The target is small ribosomal subunit protein bS16.

Target sequence: MLKLRLTRLGDKKRPSYRIVAMEALSKRDGGAIAYLGNYFPLEDSKVVLKEEEILNYLKNGAQPTRTVKSILVKAGLWAKFEESKKK

Starting nanobody, numbered sequentially along the chain: EVQLQASGGGLVQAGGSLRLSCAASRSIDSFMAMGWYRQAPGKQRELVASIISGVPPYYPDSVKGRFAISRDNAENTVYLQMNSLKPEDTAVYYCNTMDFDFRQFWGQGTQVTVSS

All structures and binding outcomes here are computational predictions, and none was measured in an assay.

## Trial 1: D29S + Y58A

Under D29S + Y58A, predicted binding was far worse than for the starting nanobody, our first template (the best design so far). The variant had no reliable pose. D29 in CDR1 had only grazed target R66, whereas Y58 in CDR2 had packed against target R8, R14 and P15 and hydrogen-bonded to the K13 backbone. Losing that ring and hydroxyl was the likelier cause.

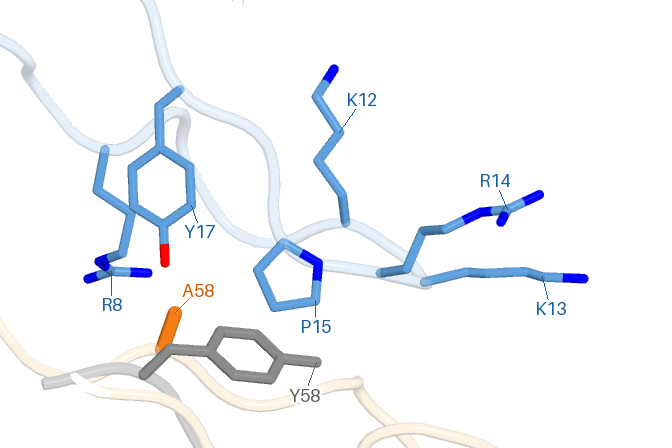
Y58A beside target R8, K13, R14 and P15, with the old side chain gray, the new one orange and target residues blue. The close-ups each come from a single predicted structure, whose polar contacts are dashed; some don't hold up in repeat predictions, and the text doesn't count them.

## Trial 2: S50Y + P57Y + F102D

With S50Y + P57Y + F102D, the modelled interface became much weaker. F102 in CDR3 had nestled among target Y39, S45, S70, I71 and K74, a partly greasy site where burying a carboxylate would be costly. The tyrosines also added bulk at two lightly touching CDR2 positions, and with no convincing pose, the effects could not be separated.

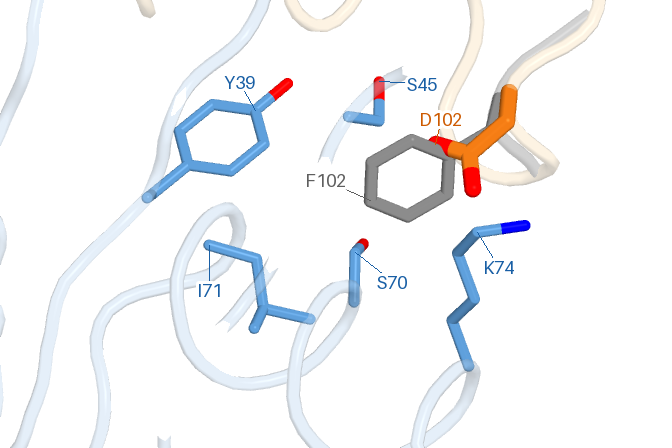
F102D near target Y39, I71 and K74, with the variant overlaid on the template's pose.

## Trial 3: D29M + S53D

Following D29M + S53D, predicted binding was enhanced, and this became the template. M29 still only brushed target R66, while D53 in CDR2 lost serine's backbone hydrogen bond to target T67. Binder V55 gained packing against target R8. An acid may suit this basic target, but the contacts did not clearly explain the gain.

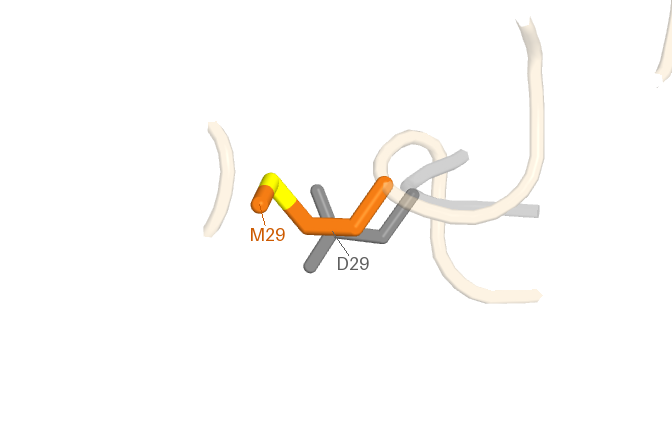
D29M, with no target residue close enough to draw.

## Trial 4: V55P + F100V

Judged against the template, the V55P + F100V variant's predicted hold was far looser, with no dependable pose. V55 had rested on target L6, R8 and Y17. F100 in CDR3 had covered target R66, T67 and S70, with a backbone hydrogen bond to S70. Proline may have distorted CDR2, and valine lacks phenylalanine's reach.

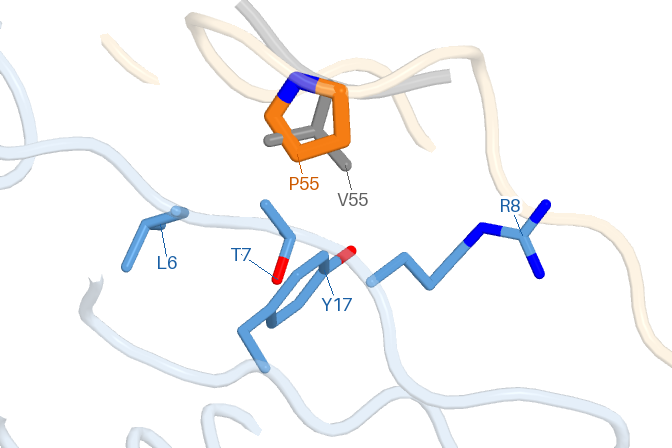
V55P beside target L6, T7, R8 and Y17.

## Trial 5: I52L + V55M

Once I52L + V55M was made, the predicted interaction was strengthened, and both mutations were kept. L52 stayed against target Y17, Y39 and T67 but left L6. M55 retained target L6, R8 and Y17 and added T7, suggesting that a longer, flexible chain suited this strand.

Binder D53 now formed a salt bridge with target R66 and a backbone hydrogen bond to T67, and binder P56 bonded to target R8. These gains apparently outweighed the loss of binder G54's bond to target R5 and some F100 packing.

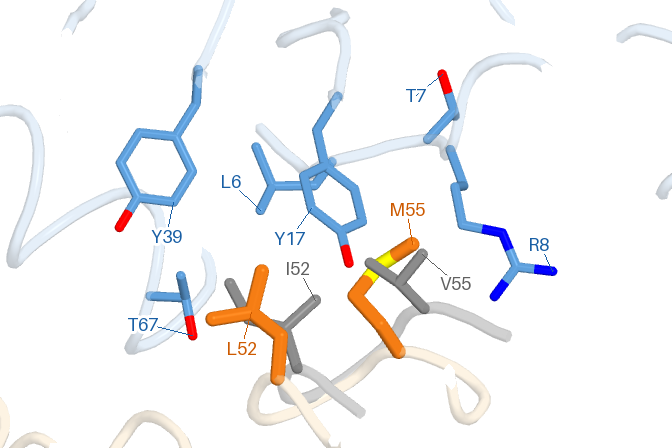
I52L + V55M against target L6, T7, R8, Y17, Y39 and T67.

## Trial 6: F100N + F102W

Under F100N + F102W, computed binding was far worse, and no credible pose emerged. Asparagine removed the hydrophobic ring lying on target R66. Tryptophan remained aromatic but may have been too large for the space between target Y39, I71 and K74.

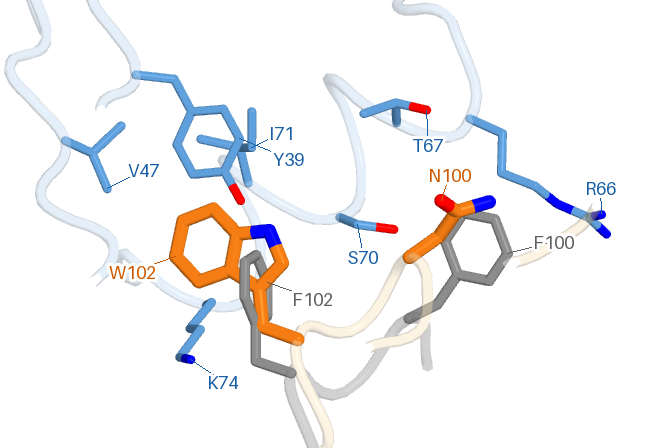
F100N + F102W near target Y39, R66, S70, I71 and K74.

## Trial 7: G54N + F100L + F102Y

With G54N + F100L + F102Y, the predicted interface became much weaker. N54, like the glycine, made no lasting contact. L100 kept the backbone bond to target S70 but stopped packing on R66, and Y102 lost target I71, perhaps because its hydroxyl shifted the ring. New backbone bonds from CDR1 to target R66 evidently did not compensate.

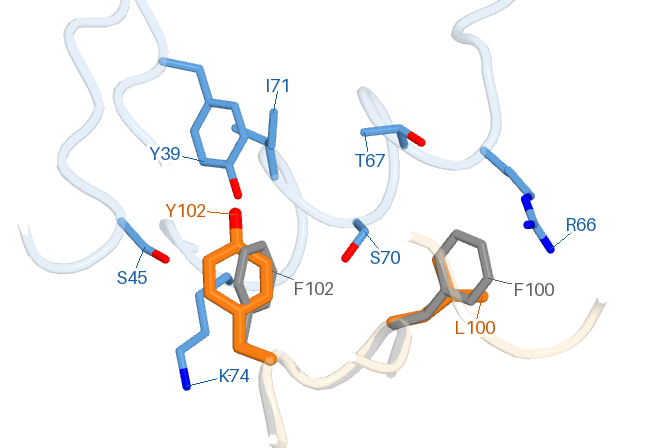
F100L + F102Y beside target Y39, R66, S70 and I71.

## Trial 8: D53G + Y58H + Y59V

Following D53G + Y58H + Y59V, predicted binding was sharply reduced, leaving no reliable pose. Glycine removed the charge paired with target R66. Histidine probably could not match Y58, which had packed along target K13, R14 and P15 and bonded to that loop's backbone. Y59 had made no consistent contact.

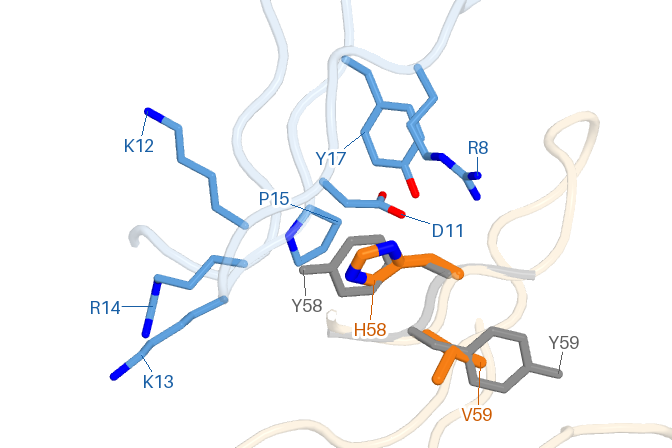
Y58H + Y59V near target K12, K13, R14 and P15, overlaid on the template's pose.

## Trial 9: D53A + Y58R

Against the template, the D53A + Y58R variant's modelled hold was far looser, and its placement was uncertain. Alanine could not form the salt bridge with target R66. Arginine brought positive charge toward target K12, K13 and R14, so repulsion may have compounded the loss of the ring.

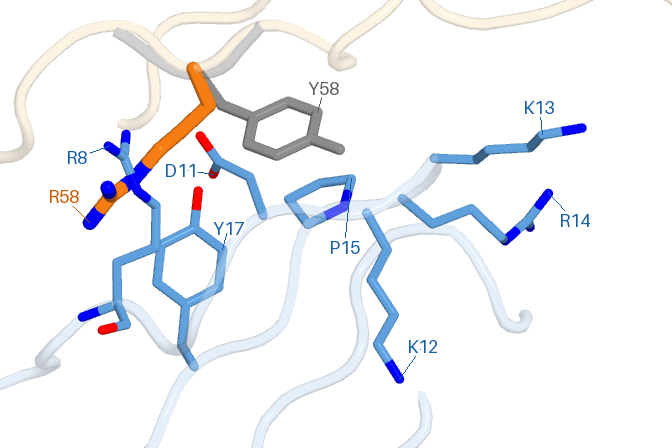
Y58R beside target R8, K12, K13 and R14, overlaid on the template's pose.

## Trial 10: M29W + P56D + F102N

Once M29W + P56D + F102N was made, the predicted interaction was severely undermined, with no trustworthy pose. M29 had been peripheral, and P56 had bonded to target R8 through its backbone. Swapping F102 for a small polar residue probably mattered most, since it gave up the ring's packing on target Y39 and I71.

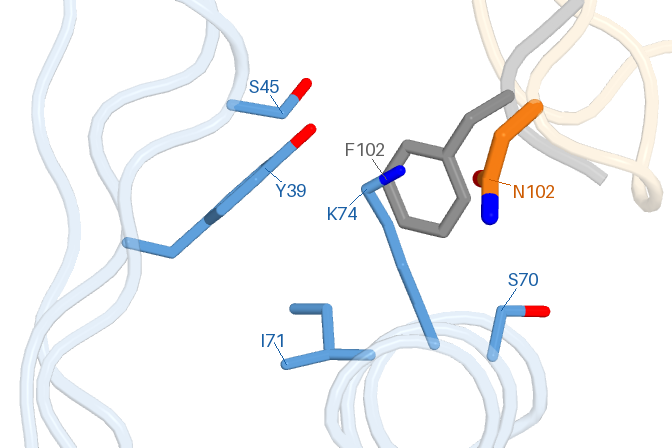
F102N near target Y39, S70, I71 and K74, overlaid on the template's pose.

## Trial 11: L52Y + G54D + F100I

Under L52Y + G54D + F100I, predicted binding was far worse, and the variant had no settled pose. Tyrosine may have crowded leucine's place between target Y17, Y39 and T67. Aspartate could have restricted the backbone at G54, while isoleucine took the flat ring away from target R66.

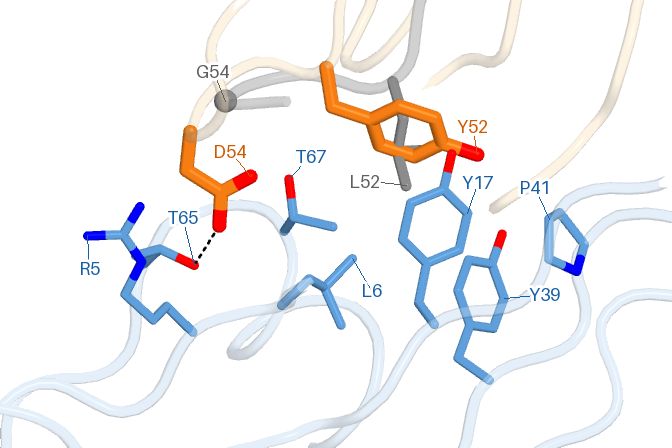
L52Y + G54D near target R5, L6, Y17, Y39 and T67.

## Trial 12: M29D + A33M + D101K

With M29D + A33M + D101K, the predicted interface became stronger, making this the template. The restored D29 formed a backbone hydrogen bond to target R66. M33 in CDR1 reached target P41, a nonpolar surface that alanine had not engaged. K101, like the aspartate before it, made no persistent contact.

Binder D53 added packing on target R66 and another bond to T67, and F100 regained target S70. The new CDR1 contacts plausibly helped, though no mutation was tested alone.

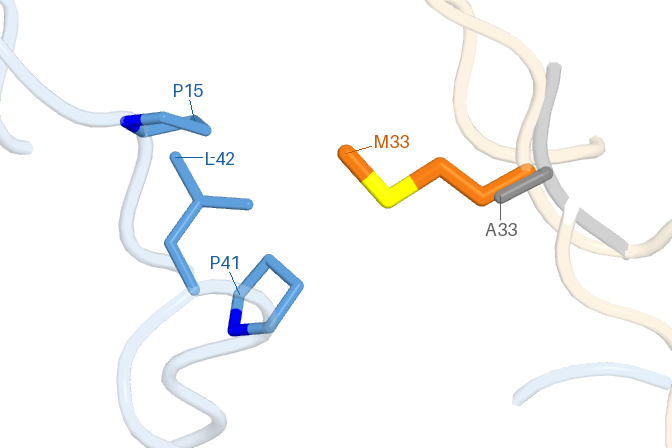
A33M beside target P15, P41 and L42.

## Trial 13: L52F + P56I + P57S

Following L52F + P56I + P57S, computed binding was greatly reduced. F52 kept leucine's partners (target L6, Y17, Y39 and T67), S57 kept the backbone bond to target R8, and I56 lost only a glancing contact. However, binder D53 lost its salt bridge and packing with target R66 and its backbone bond to T67. Extra bulk or the removal of the prolines may have reshaped CDR2.

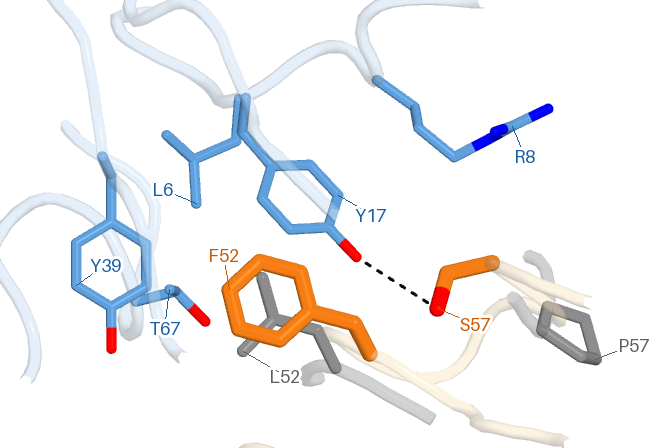
L52F + P57S against target L6, R8, Y17, Y39 and T67.

## Trial 14: M33R + D53W

Compared with the template, the M33R + D53W variant's predicted hold was far looser. R33 traded packing on target P41 for a hydrogen bond to its backbone. W53 still lay against target R66 but lost the salt bridge and the side-chain bond to T67, suggesting that bulk could not substitute for charge here.

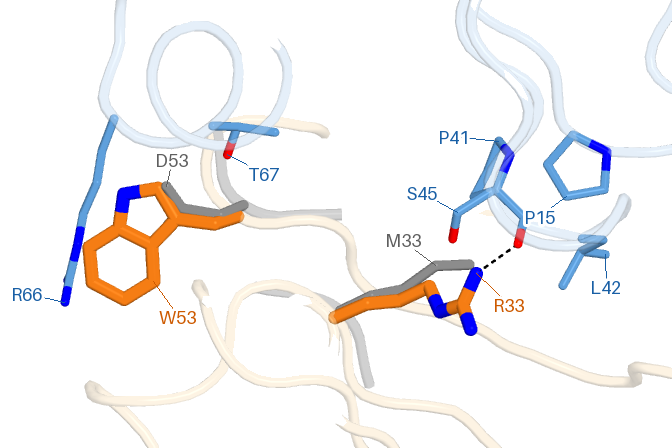
M33R + D53W near target P41, L42, R66 and T67.

## Trial 15: P56M + Y58Q

Once P56M + Y58Q was made, the modelled interaction was undermined. M56 made no stable contact. Q58 kept target R8 and hydrogen-bonded to Y17, but gave up tyrosine's packing and backbone bonds along target D11, K13 and R14, as well as its contact with P15. Binder K64 also came close to the like-charged target K12, which may have added to the cost.

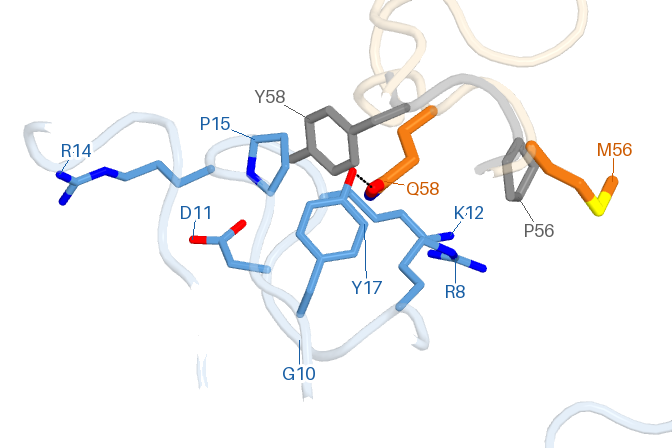
P56M + Y58Q beside target R8, D11, K12, R14 and Y17.

## Trial 16: S50W + D53E

Under S50W + D53E, predicted binding was worse. W50 gained packing on target P15, Y17, P41 and L42, but binder framework residue L47 lost P15 and L42, so the tryptophan seemed to displace existing contacts. The longer E53 kept the salt bridge with target R66 and a bond to T67, but lost aspartate's packing and backbone bond.

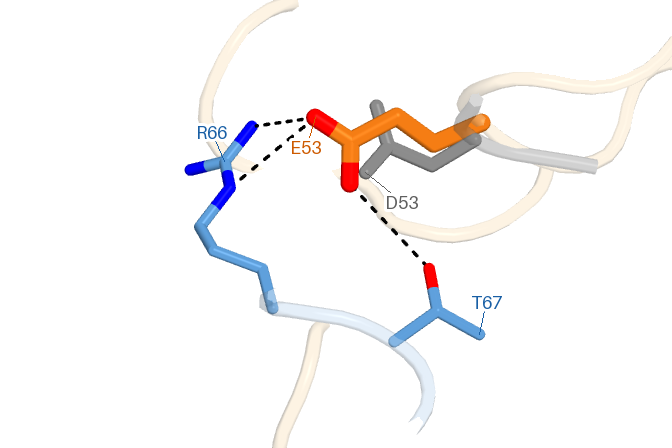
D53E beside target R66 and T67.

## Trial 17: M32R + Y58M + Y59V

With M32R + Y58M + Y59V, the predicted interface became much weaker, and no convincing pose remained. M32 had packed on target T67, so arginine likely put a positive charge near target R66. Methionine at 58 offered neither ring nor hydroxyl to the target's D11–P15 loop. Y59 had no regular contact to lose.

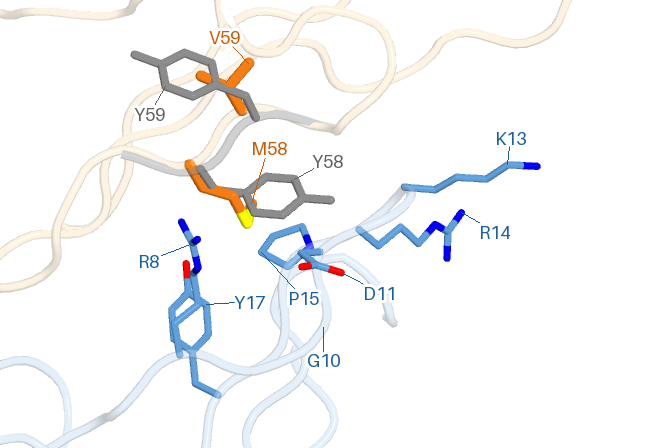
Y58M + Y59V near target D11, K13, R14 and P15, overlaid on the template's pose.

## Trial 18: F100L + F102P

Following F100L + F102P, predicted binding was heavily reduced. L100 touched only target R66 and P102 only target K74, leaving CDR3 without its contacts to target Y39, S45, T67, S70 and I71. Hydrophobicity alone apparently could not replace the size and shape of the phenylalanines.

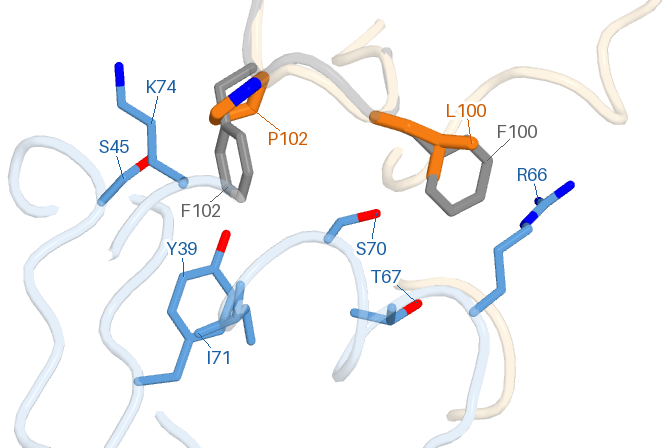
F100L + F102P beside target Y39, R66, T67, S70, I71 and K74.

## The resulting design

The best design came from trial 12 and carried A33M + I52L + S53D + V55M + D101K relative to the start. It was predicted to bind far better than the starting nanobody, with a confidently modelled interface.

Final sequence: EVQLQASGGGLVQAGGSLRLSCAASRSIDSFMMMGWYRQAPGKQRELVASILDGMPPYYPDSVKGRFAISRDNAENTVYLQMNSLKPEDTAVYYCNTMDFKFRQFWGQGTQVTVSS

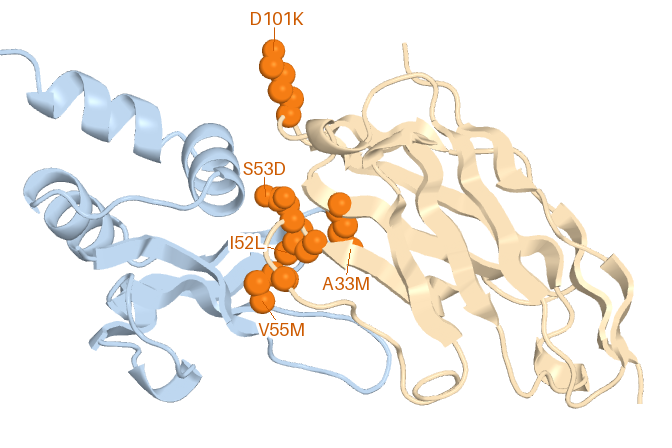
The final complex, with the target pale blue, the binder pale orange and side chains that differ from the start as orange spheres.

## What this target wants

The predictions favored three aromatic anchors on the binder: Y58 along the target's D11–P15 loop, F100 over target R66, T67 and S70, and F102 between target Y39, I71 and K74. Every variant replacing one fared worse, though always with other mutations alongside.

They also favored a short acid at binder position 53, facing target R66 and T67, and medium-sized hydrophobic side chains elsewhere. L52 and M55 covered target L6 and Y17, M32 met target T67, M33 reached target P41, and L47 rested on target P15 and L42. Binder P60 and D61 added framework contacts with target K13 and K12.

The predictions argued against large rings at binder positions 50 and 52, arginine at 32, 33 or 58, and replacing the CDR2 prolines. New contacts tended to go with better predicted binding when the aromatic anchors and the salt bridge stayed in place.